The starting design is a nanobody that sits against a helix near the N-terminus of its target, a pyridoxamine 5'-phosphate oxidase N-terminal domain-containing protein from Lactobacillales. All structures and binding outcomes here are computer predictions, not measurements.

Target: MNYSEELEKTFFRISKKGIAVIATSYKDDISIRPVSVVLYDGKIAFQTSTKLLKYQQIKKNPHVALSVDNISIQCIATIKDHPLKEKIFIDLFKNKHKSSFDNYSHMKSNRVIELEPLKIQRWDYIDKEPYIVTLNLKEKTIQKERYQHDLED

Starting nanobody: QVQLVESGGGLVQAGDSLRLACAASGITFDLFGMGWFRQAPGKEREYIARIGVILNYAYYADSVKGRYTISRDNAKNTAYLQMNSLKPEDTANYYCAAQDPLIDSVAPSSWKYWGQGTQVTVSS

Backbone model:
């Protein structure tokens, strides 16, 4: 199992889905919601209003998590500029999420949030057996472990 | 009406460099891995290189490793092949192709769309 190939496939699956559930938090306040995502330069990005809870929480705590189907992702968030000023983002977003682009990308309060993935975990089934695949992006390592459901943690 | 159109071929001397481009239309480019093949007269089509969609990880056949570089620009729906230190044995018709990025095979049958080819001729 090759790290580079599995990371590419994972990012492709996220990009193809186009919608991720993001978890944001500050202190004991944890919240989740769907966001429309695009991927570029090894990053996952979306737009949001500065008036929404997810923005306010990210501003105070940039540690976030994403969920897409059987994939979980731990990320660090960076607040970028207005969507129309982020050319790579907006070209991809317009193409992938045209309705959201038409309705919201021009709104003054919007900012792009870029997410740097740190750790990805997938639940894969191979020959009907469950495996946990973990990618560590800082170390560029991959681990595949068979999950044995009759063993408690 | 998917089209892949190669450009940048031509006649060059041994040791020269060339850059091929493959412009894609009628395709959602970020859903496809891109690759290059070549075919010399009387030979079978030879896999050269492929590049992923999101992270641009590149893979090469041993025959061109270190001399060729594949790249892509998803904003321009274009894939590129930079060919350095060209040899007469690199003379061939060069084809770009597109495949499902979840497929690991480089066999020609695993590629869904093909360009018409561009001729590269390397003289000594």

Numbering is sequential along each chain, not by an antibody scheme. CDR2 makes most of the contacts. Its V53, I54 and L55 form backbone hydrogen bonds to target E8, while I54 and L55 cover a hydrophobic patch formed by target L7, F11, F12 and L39. Nanobody R50 and Y59 meet target E5, and Y57 lies against target S4 and L7. From the other loops, L31, P101 and L102 converge on target F12, and D104 pairs with target K9.

The first variant is D104E, in CDR3. The aspartate forms a salt bridge with target K9 but also lies near the like charge of target E5. Predicted affinity is lower, and the starting design remains the current lead. The variant has no reliable pose, so the cause is unclear.

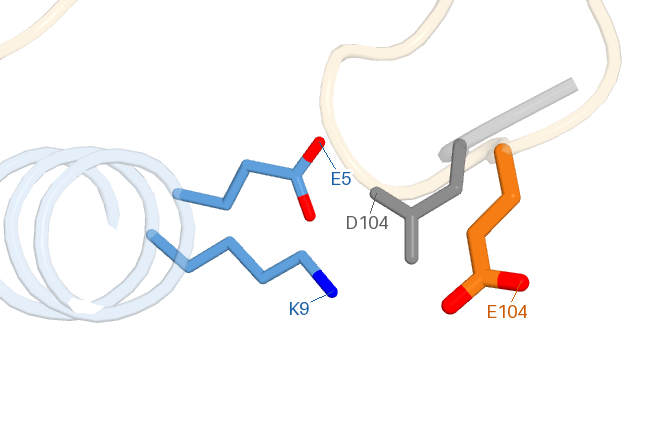
D104E, overlaid on the earlier design's pose near target E5 and K9, with the old side chain gray, the new one orange and target residues blue. These views use one predicted model apiece and draw its polar contacts as dashes; the description keeps to bonds found in a majority of the models.

L102F replaces a CDR3 leucine that rests against target K9 and F12. The calculation disfavors it. Again the binding mode is uncertain, so poor accommodation of the rigid ring is only a guess.

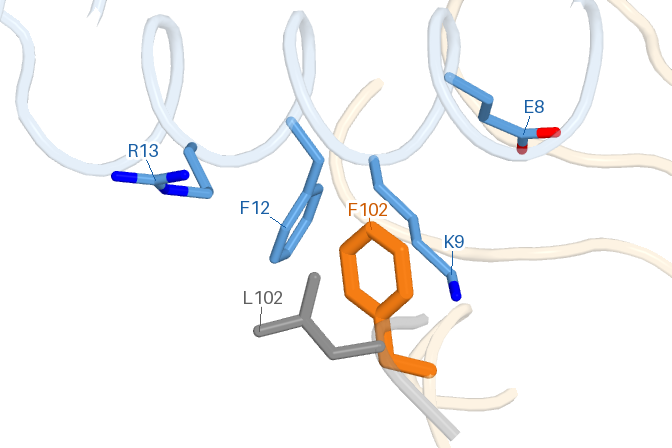
L102F with target E8, K9, F12 and R13.

In CDR1, L31D changes a leucine that touches target F12. This is expected to enhance affinity, and the variant becomes the current lead. D31 forms a salt bridge with target K16, and nanobody V53 now contacts F12. The design probably gains a charge pair while keeping the aromatic ring covered.

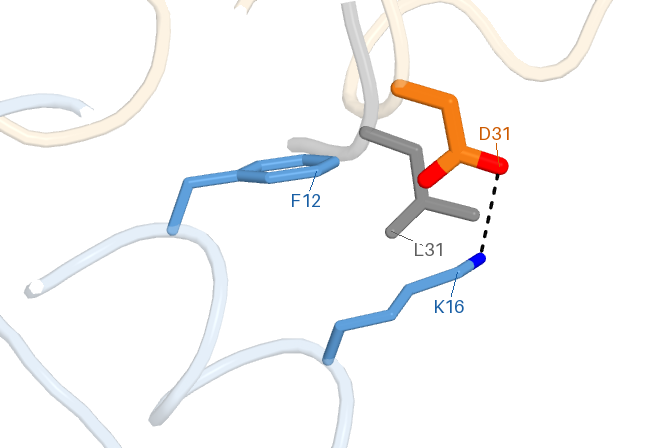
L31D with target F12 and K16.

Y59R changes the CDR2 tyrosine lying against target E5. It is computed to be favorable and joins L31D in the current lead. R59 keeps that contact and adds a salt bridge to E5. Nanobody Y57 now touches E5 too, and both N56 and Y57 gain backbone hydrogen bonds to target E8. Complementary charge and a better-seated loop may both contribute.

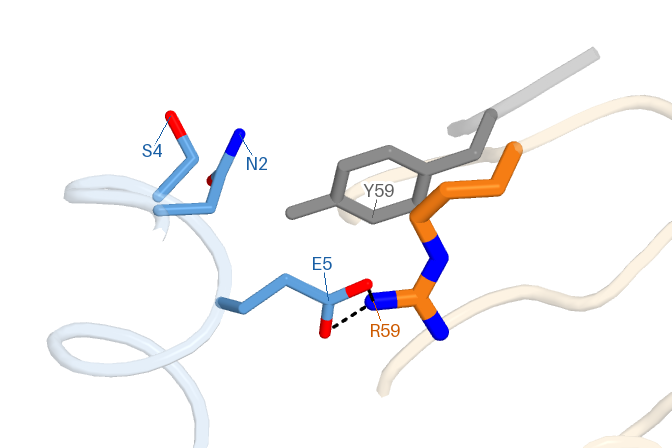
Y59R with target N2, S4 and E5.

I54V shortens a residue that contacts target F11, F12 and L39 and makes a backbone hydrogen bond to target E8. Predicted affinity is essentially unchanged, and the current lead keeps I54. Valine preserves all these contacts, suggesting that isoleucine's extra carbon is dispensable.

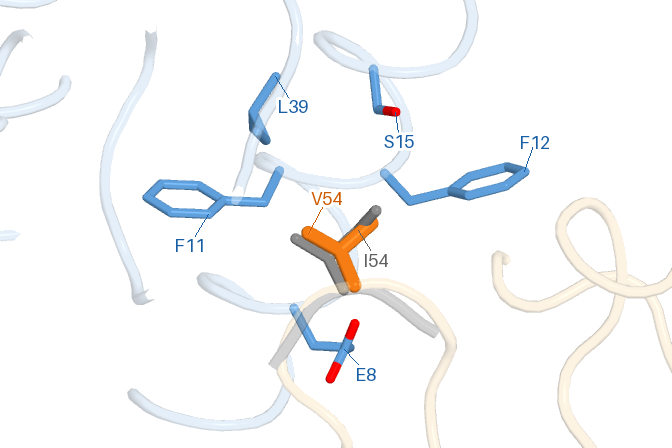
I54V with target E8, F11, F12, S15 and L39.

Next comes Y57N. The tyrosine rests on target S4 and E5, with a backbone hydrogen bond to target E8. The change is expected to hurt. Asparagine hydrogen-bonds to the backbone of S4, and nanobody I54 gains contact with E8, but the ring's packing is gone, as are the bonds from positions 56 and 57 to E8. The new contacts apparently do not cover these losses.

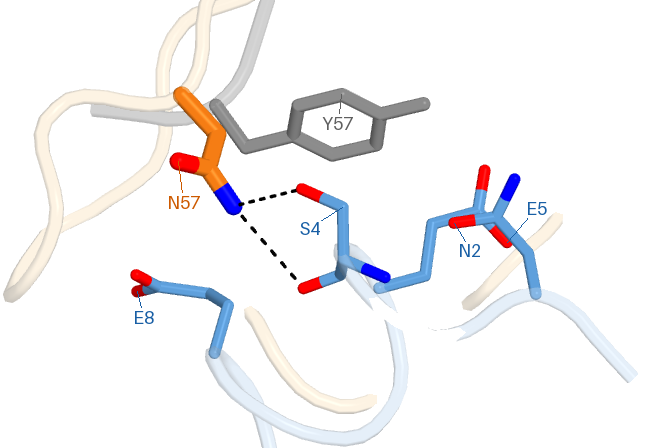
Y57N with target N2, S4, E5 and E8.

R50Q neutralizes a CDR2 arginine that forms a salt bridge with target E5. Predicted affinity is much lower. Glutamine finds no lasting contact, and nanobody N56 and Y57 lose their backbone bonds to target E8, although D104 settles against target K9 and away from the like charge of target E6. In this design, the arginine may help position the whole loop.

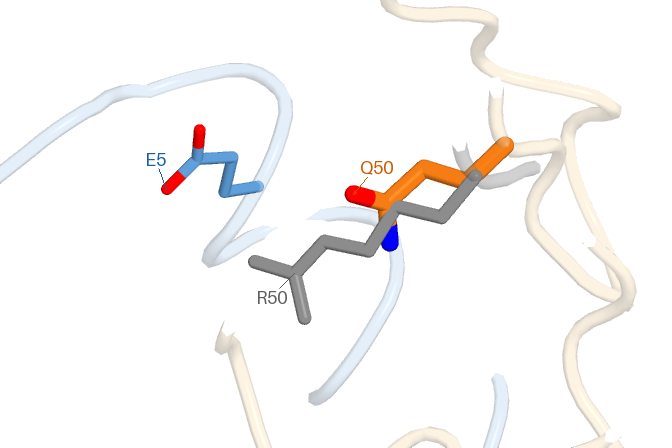
R50Q with target E5.

Y57W puts a larger ring in place of the tyrosine that covers target S4 and E5 and bonds through its backbone to target E8. The calculation finds this unfavorable. Tryptophan keeps the packing and reaches target N2, but lacks the E8 bond. As with asparagine, losing that bond may outweigh the new contact.

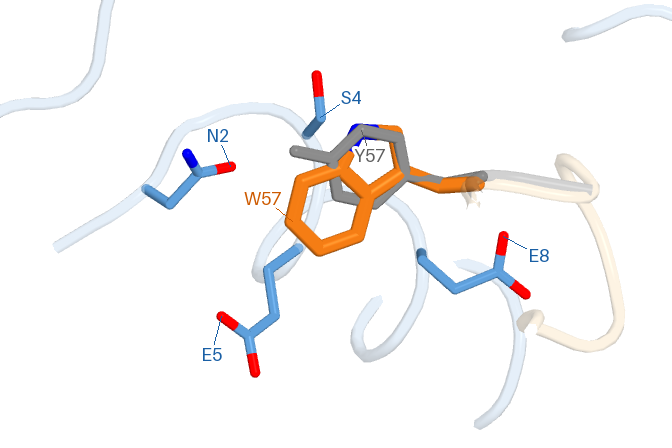
Y57W with target N2, S4, E5 and E8.

I54F brings an aromatic ring to the site where isoleucine meets target F11, F12 and L39. It is expected to reduce affinity greatly. F54 keeps the old contacts and adds target S15, while nanobody Y57 gains contact with target E8. However, R50 loses its salt bridge to target E5, V53 leaves target F12, and N56 loses its bond to E8. The bulky ring probably displaces the surrounding loop.

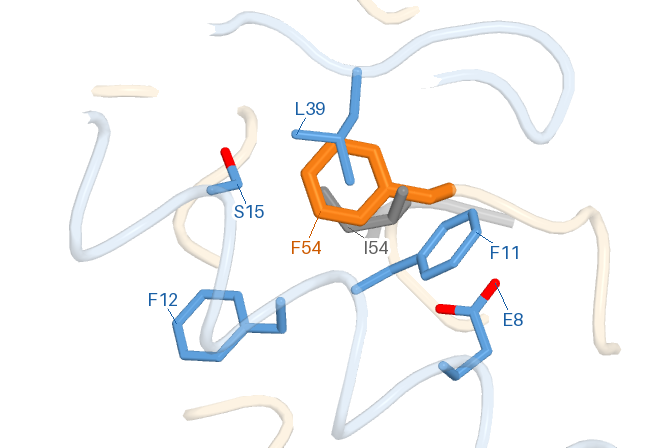
I54F with target E8, F11, F12, S15 and L39.

L102E places a charge where leucine, in the current lead, lies against target K9, F12 and R13. This is disfavored by the calculation. Glutamate forms a salt bridge with R13 but gives up the packing. Together with L102F, this suggests that leucine's nonpolar shape suits the site better than either a charge or a ring.

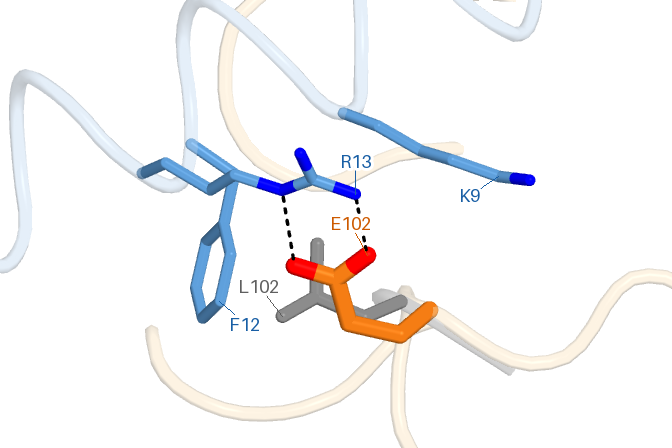
L102E with target K9, F12 and R13.

I54L swaps the isoleucine on target F11, F12 and L39 for its isomer. Predicted affinity drops. Leucine retains F11 and the backbone bond to target E8 but loses F12 and L39, while nanobody Y57 gains a hydrogen bond to target N2. Since valine is tolerated and phenylalanine is not, the site seems to prefer a compact side chain branched at the beta carbon.

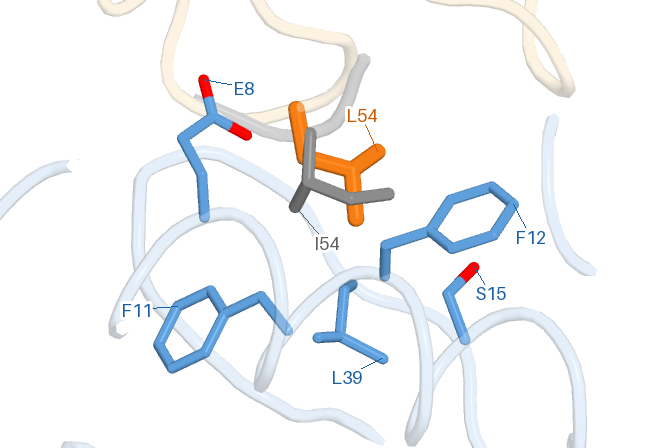
I54L with target E8, F11, F12, S15 and L39.

R59G removes the side chain that both lies against target E5 and pairs with its charge. The change is computed to be unfavorable. Glycine makes no persistent contact, which supports the inference from Y59R that arginine contributes directly here.

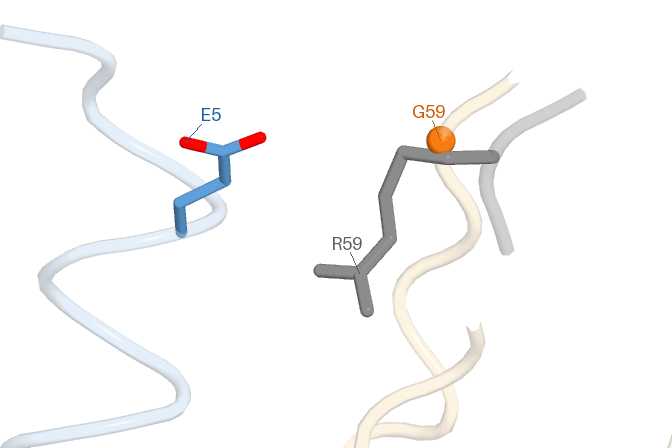
R59G with target E5.

With Y57R, arginine replaces the tyrosine on target S4 and E5, whose backbone bonds to target E8. This is expected to hurt badly. R57 keeps the packing and forms a salt bridge with E5, and nanobody D104 moves clear of target E6. Yet positions 56 and 57 lose their E8 bonds, and R59 no longer packs against E5. A third arginine may crowd that glutamate. All three replacements for Y57 lose its E8 bond, so tyrosine probably holds the backbone in place.

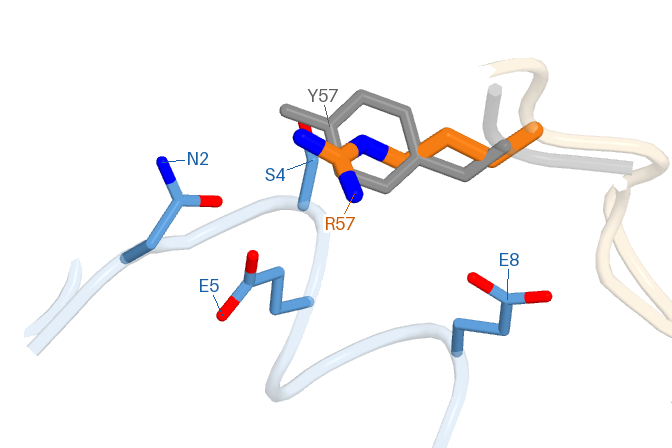
Y57R with target N2, S4, E5 and E8.

V53I enlarges a CDR2 valine that touches target F12 and makes a backbone hydrogen bond to target E8. Predicted affinity is lower. Isoleucine keeps both interactions, so the contacts do not explain the result.

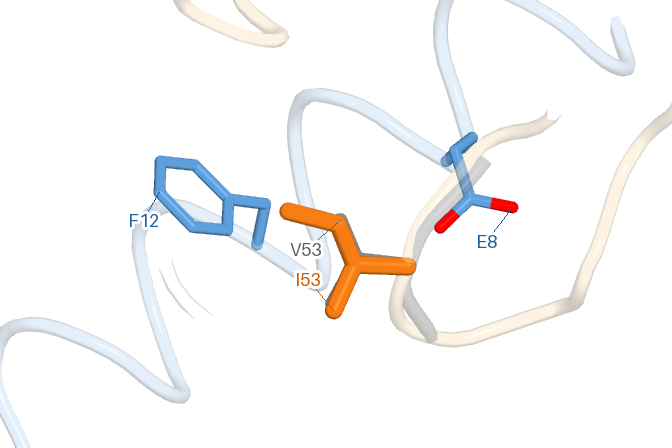
V53I with target E8 and F12.

G52F adds a ring at a CDR2 glycine that only grazes target E8. The calculation favors it, and it enters the current lead. F52 lies against target E5 and E8, and nanobody Y57 also gains packing on E8. The ring plausibly fills unused space along the nonpolar stems of the two glutamates. R50 loses its salt bridge to E5, so that pairing is evidently not required in every context.

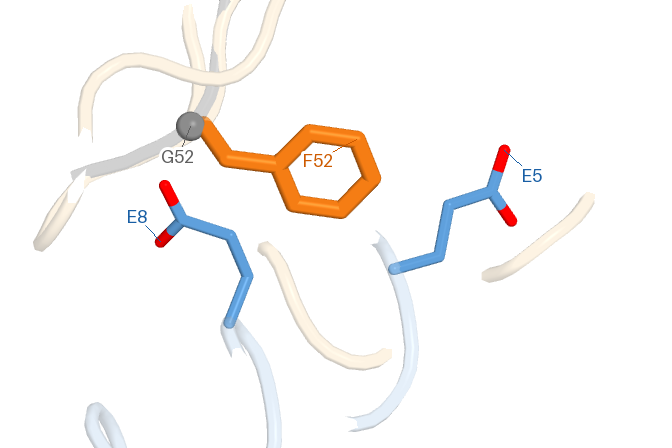
G52F with target E5 and E8.

The best design combines L31D, G52F and Y59R. Its interface is modelled with confidence, and its predicted affinity is much higher than that of the starting design.

Final nanobody: QVQLVESGGGLVQAGDSLRLACAASGITFDDFGMGWFRQAPGKEREYIARIFVILNYARYADSVKGRYTISRDNAKNTAYLQMNSLKPEDTANYYCAAQDPLIDSVAPSSWKYWGQGTQVTVSS

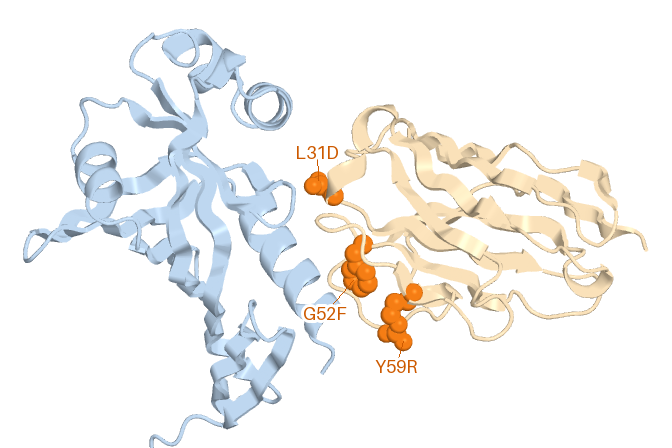
The final complex, with the target pale blue, the nanobody pale orange and the side chains that differ from the start as orange spheres.

Against this target, the predictions favor a CDR2 whose backbone, from position 53 through 57, hydrogen-bonds to target E8. Around it, they favor phenylalanine at 52 and tyrosine at 57 for packing, valine at 53, and isoleucine or valine at 54 on target F11, F12 and L39. L55 and P101 complete the hydrophobic cover but are untested, and leucine is preferred at 102. Charge is predicted to help in specific places: aspartate at 31 for target K16 and arginine at 59 for target E5. D104, opposite target K9, is preferred over glutamate, and R50 is worth keeping, though its replacement is tested only without F52. The predictions argue against enlarging positions 53, 54 or 102, reshaping 54 to leucine, replacing Y57, or adding a salt bridge at the expense of existing packing or the backbone bonds to E8.